The target is hemerythrin from Bilateria, possibly a single domain of it.

Target sequence: MGKHAIPEPYKWNDSFQVFYDSIDKQHQGLFDGVFAVEKAPGDGGKLAALVKIVGDHFSAEEAMMTAKNYPAFSDHKAKHDEFLGTIKGLSAPVDGKTVDFAKDWLVNHIKEIDFGYKGKL

Starting nanobody, numbered sequentially along the chain like the target: QVQLVESGGGLVQAGGSLRLSCAASRRLSDNYYMAWFRQAPGKEREFVAKILLFKDIKTYGDSVKGRFTISRDKGKNTVYLQMDSLKPEDTAVYYCAAGDFYSATPAAPGFDYWGQGTQVTVSS

All structures here are computed, as is every verdict on whether a change helps, harms or maintains binding, and nothing was measured.

Q: With the starting nanobody as the parent, what does F54->W in CDR2 do?

A: The mutant ranks lower, and the parent stays. Binder F54 rests against target T86, L90, T98 and F101, a patch whose methyl groups and hydrophobic side chains suit a phenyl ring. Tryptophan may be too large there, although the mutant gives no reliable model of the complex to check this against.

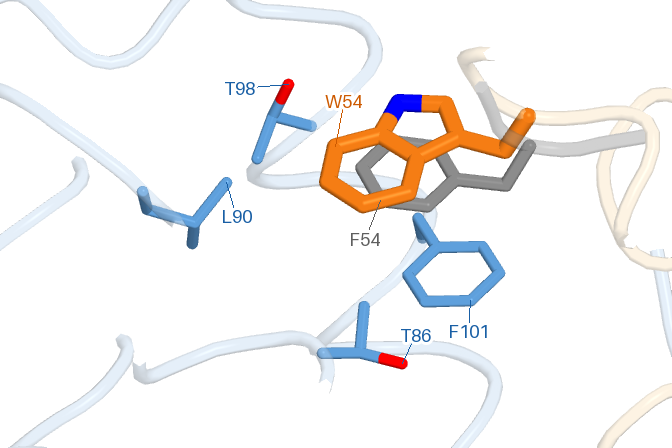
F54->W is shown by target T86, L90, T98 and F101, with the old side chain gray, the new one orange and target residues blue. Each close-up shows one of several predicted models, with close polar atoms joined by dashes; a bond that most other predictions lack is treated as absent in the text.

Q: How does F54->I/F101->Y, in CDR2 and CDR3, compare with the parent?

A: It is expected to be a weaker binder and is dropped. Isoleucine removes the flat ring at 54, while tyrosine adds a hydroxyl to binder F101, which lies against target E82, F83, F101 and W105. The mutant's placement is uncertain, and neither substitution can be blamed alone.

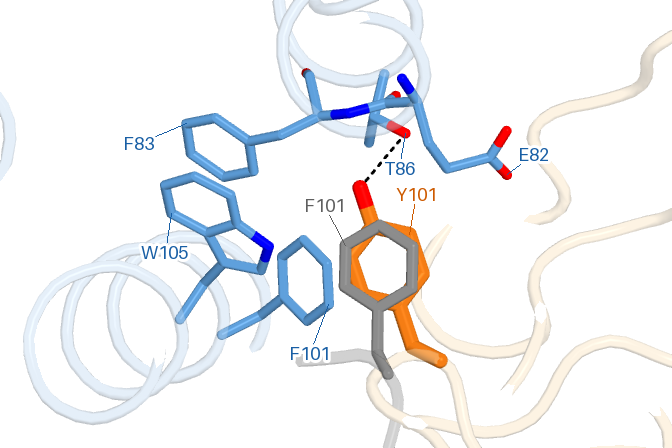
The F101->Y substitution appears with target E82, F83, T86, F101 and W105.

Q: What follows from D100->W/Y102->R in CDR3?

A: The pair ranks lower and is not kept. Binder D100 has no consistent partner on the target, whereas binder Y102 lies on target W105 and N108. A charged arginine may suit that surface poorly, or the bulky tryptophan may disturb the loop. No dependable binding geometry emerges to decide between them.

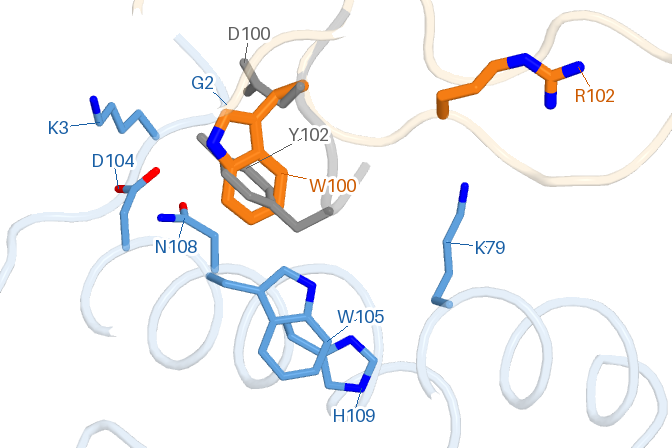
D100->W/Y102->R is laid onto the parent's pose, near target D104, W105, N108 and H109.

Q: What is the effect of K50->H in CDR2?

A: Weaker binding is expected, so lysine stays. Binder K50 forms a salt bridge with target E82. Histidine is shorter and mostly neutral, and probably cannot replace that pairing, though the model no longer places the nanobody with confidence.

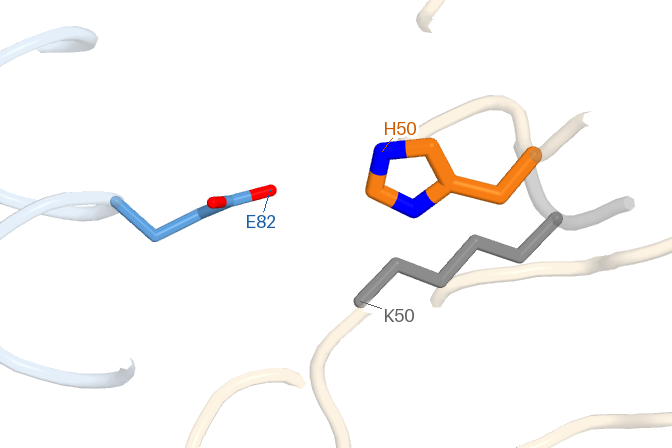
K50->H is drawn beside target E82.

Q: How does N31->A/Y33->F fare in CDR1?

A: It ranks below the parent and is set aside. Binder N31 touches target F101 and hydrogen bonds to target D104, while binder Y33 hydrogen bonds to target E82. Both substitutions remove the polar groups involved. Without a trustworthy structure or separate mutants, it is unclear which loss matters.

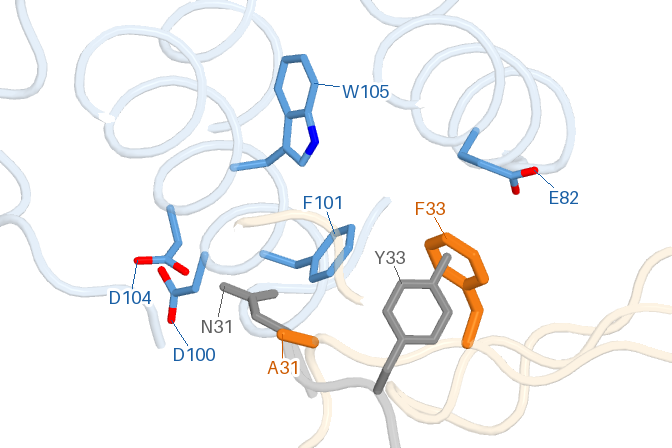
N31->A/Y33->F is shown with target E82, F101 and D104.

Q: What happens with F54->G?

A: This mutant is expected to be a weaker binder, and it is discarded. Glycine leaves no side chain to cover target T86, L90, T98 and F101, and it makes the loop more flexible. The bound arrangement is again uncertain, but phenylalanine's lead over both a larger and a smaller residue suggests a good fit.

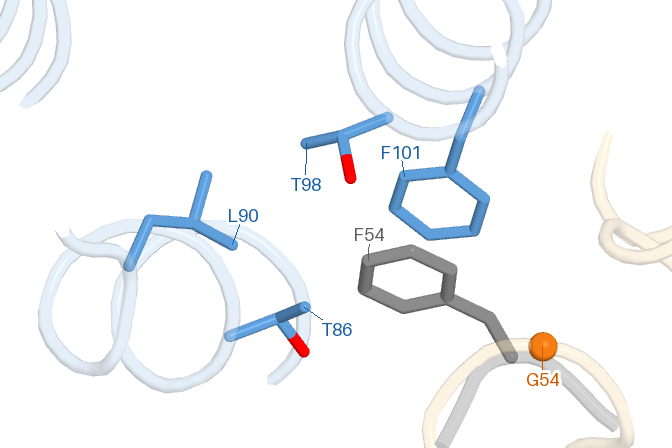
F54->G is overlaid on the parent's pose, with target T86, L90, T98 and F101.

Q: Where does S103->E in CDR3 rank?

A: It ranks lower, leaving the parent unchanged. Binder S103 only grazes target K79. Glutamate might seem a natural partner for that lysine, but the mutant yields no convincing complex, and the contacts do not explain the result.

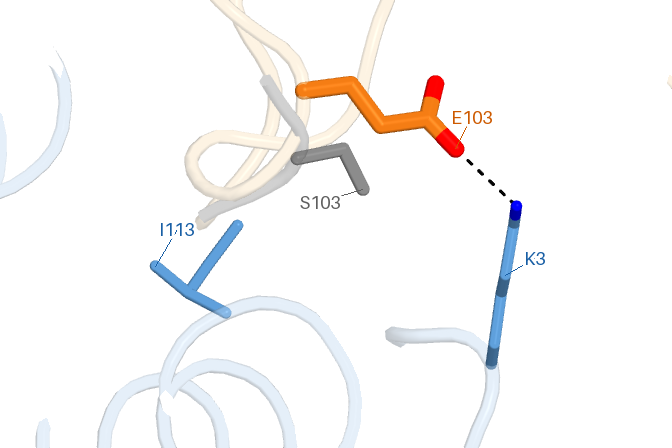
S103->E appears with target K3 and I113.

Q: What does Y102->M do in CDR3?

A: The mutant is expected to be a stronger binder and becomes the parent. Binder M102 keeps the tyrosine's contacts with target W105 and N108 and also reaches H109, E112 and I113. A flexible, nonpolar chain probably follows this helical surface better than a rigid ring. Next door, binder F101 gains contact with target D104 and leaves E82 and F83.

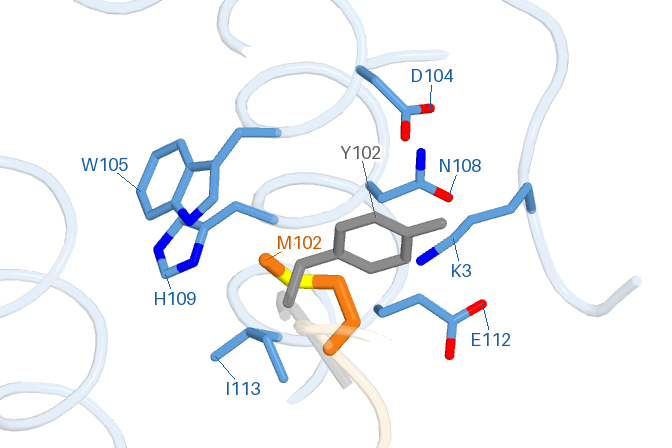
Y102->M is drawn with target W105, N108, H109, E112 and I113.

Q: How does N31->Y/Y33->S compare with this parent?

A: It ranks higher, and both substitutions are carried forward. Binder Y31 retains the hydrogen bond to target D104 and lays its ring against target M1, F101 and D104. Binder S33 only brushes target E82, so the old hydrogen bond there appears dispensable in this setting. Binder L52 shifts from target F101 to E82, binder F101 meets target G2, and binder T105 meets target K79. The extra packing at 31 is a plausible cause, but neither substitution is tested alone.

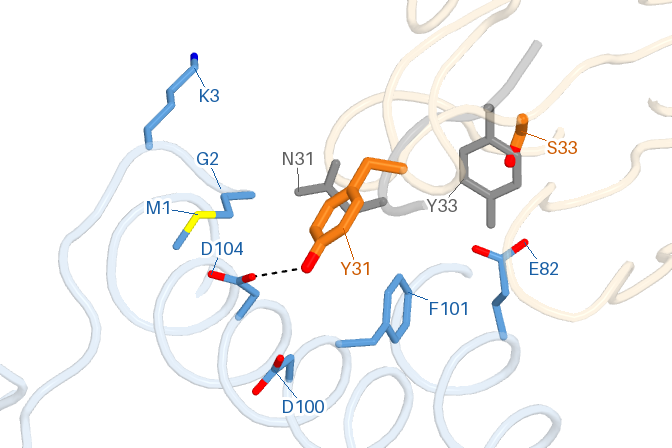
N31->Y/Y33->S is shown among target M1, E82, F101 and D104.

Q: What comes of L52->Y in CDR2?

A: A much weaker binder is expected, and leucine is retained. Binder L52 sits against target E82, the partner of binder K50. A larger, stiffer tyrosine may crowd this spot, though the mutant has no credible bound structure to confirm it.

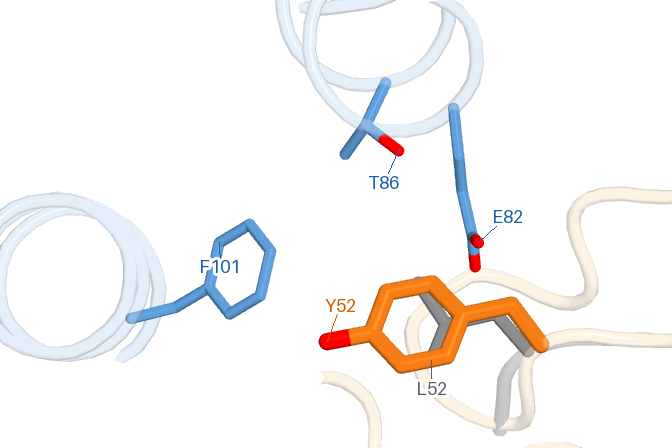
L52->Y appears beside target E82, T86 and F101.

Q: How does L52->I/T105->P, in CDR2 and CDR3, fare?

A: It ranks far lower and is dropped. In the parent, binder L52 touches target E82 and binder T105 touches target K79. Isoleucine branches closer to the backbone than leucine, while proline restricts the loop and removes a hydroxyl. Either could spoil the fit, and the uncertain model cannot separate them.

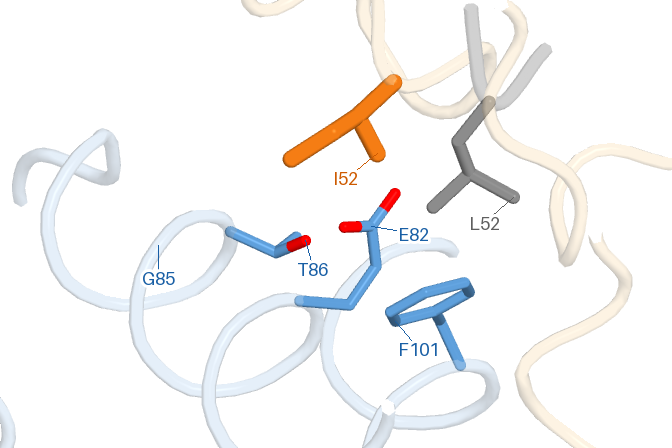
The L52->I substitution is drawn with target E82, G85, T86 and F101.

Q: What is the effect of A107->E in CDR3?

A: The mutant ranks lower, so the parent stands. Binder A107 makes only glancing contact with target D75, and glutamate merely skims target S74 and D75. Binder T105 gains a hydrogen bond to D75, while binder F101 loses target G2. Bringing a negative charge near an aspartate is probably unfavorable.

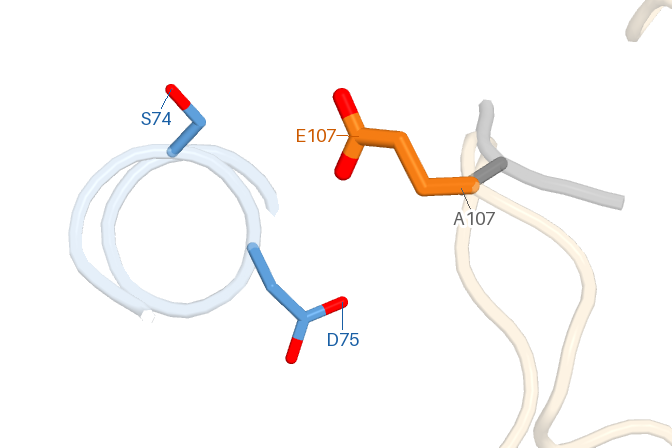
A107->E is shown next to target S74 and D75.

Q: What does F101->Y do on its own in the current parent?

A: Stronger binding is expected, and this mutant is the new parent. The binder's ring still lies on target F101 and W105, and the residue now hydrogen bonds to target D104 and the backbone of W105. These bonds seem to outweigh its lost contact with target G2 and the loss of binder Y31's hydrogen bond to D104. The same substitution ranked lower alongside F54->I, which casts suspicion on the isoleucine, although the parent was different then.

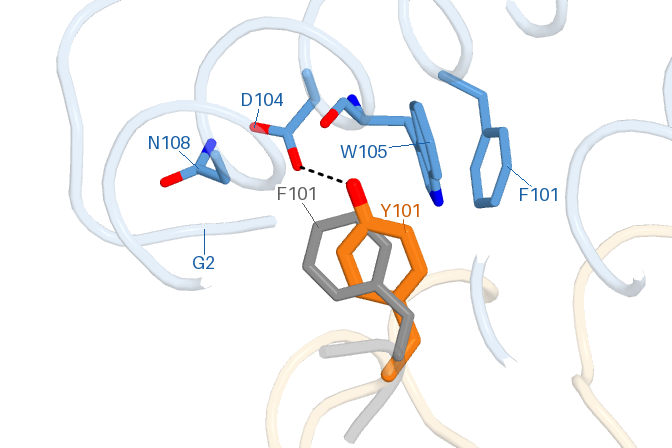
F101->Y appears with target G2, F101, D104 and W105.

Q: How does I57->T/A107->R, in CDR2 and CDR3, compare?

A: The pair ranks higher and is carried forward. Binder I57 simply rests on target T86, whereas threonine hydrogen bonds to it. Binder R107 lies against target D75 and forms a salt bridge with it. Binder K55 also gains contact with T86, and binder P106 with target A78. Together with the glutamate result, this suggests that position 107 prefers positive charge, though T57 may share the credit.

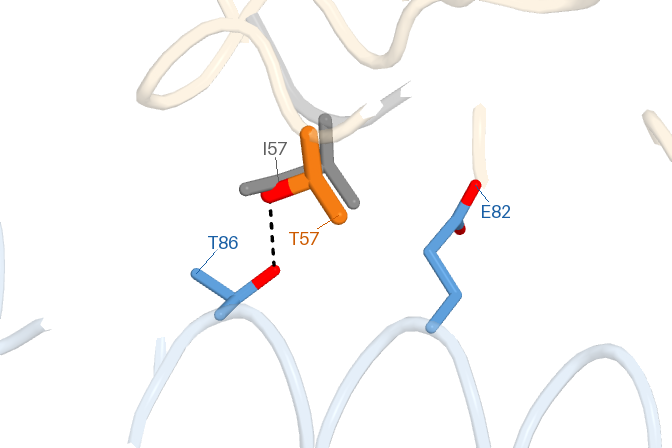
The I57->T substitution is drawn with target E82 and T86.

Q: What follows from Y101->D in CDR3?

A: It is expected to be a far weaker binder and is not kept. Aspartate preserves the backbone hydrogen bond to target K79 and adds a salt bridge to that lysine, while binder T57 gains contact with target E82. However, the tyrosine's packing on target F101 and W105 disappears, as do its hydrogen bonds to D104 and W105, and the new negative charge sits close to E82. The salt bridge apparently cannot make up for these costs.

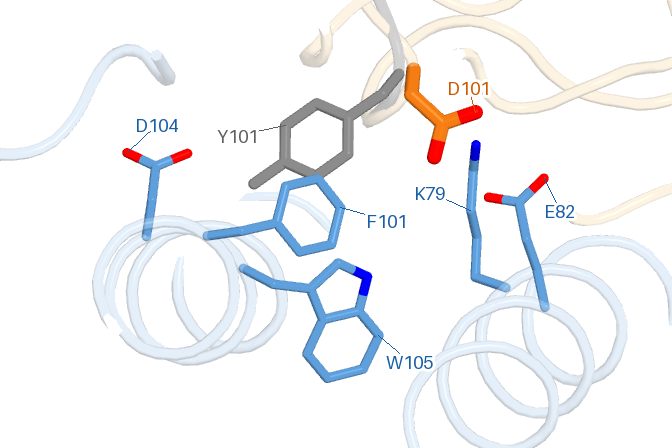
Y101->D is shown among target K79, E82, F101, D104 and W105.

The best design overall carries N31->Y/Y33->S/I57->T/F101->Y/Y102->M/A107->R. It ranks far higher than the starting nanobody, and its interface is predicted with confidence.

Final sequence: QVQLVESGGGLVQAGGSLRLSCAASRRLSDYYSMAWFRQAPGKEREFVAKILLFKDTKTYGDSVKGRFTISRDKGKNTVYLQMDSLKPEDTAVYYCAAGDYMSATPRAPGFDYWGQGTQVTVSS

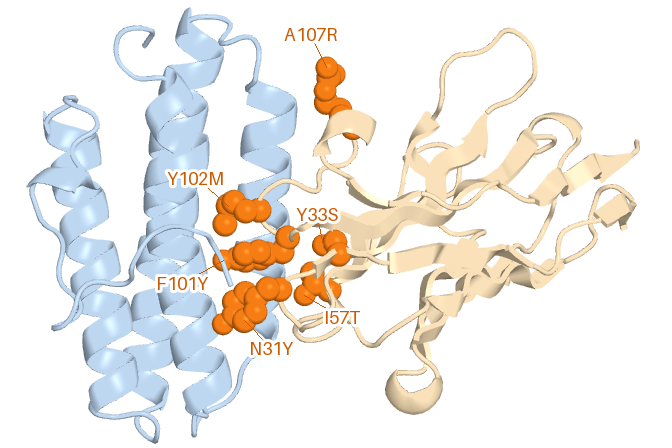
The final complex has the target in pale blue, the binder in pale orange and the side chains that differ from the start as orange spheres.

Against this target, the predictions favor a core of aromatic and nonpolar side chains around target F101 and W105. Binder 101 does best as a tyrosine that both packs and hydrogen bonds, 102 as a methionine reaching from target W105 to I113, 54 as a phenylalanine on target T86, T98 and F101, and 52 as a leucine. Tyrosine at 31, tested together with serine at 33, extends the packing to target M1.

Around that core, the predictions favor complementary charges and hydrogen bonds: binder K50 with target E82, R107 with D75, T57 with T86, and the unchanged D30 with K97. They disfavor tryptophan or glycine at 54, tyrosine at 52, histidine at 50, and acidic side chains at 101, 103 or 107, even where a new salt bridge forms.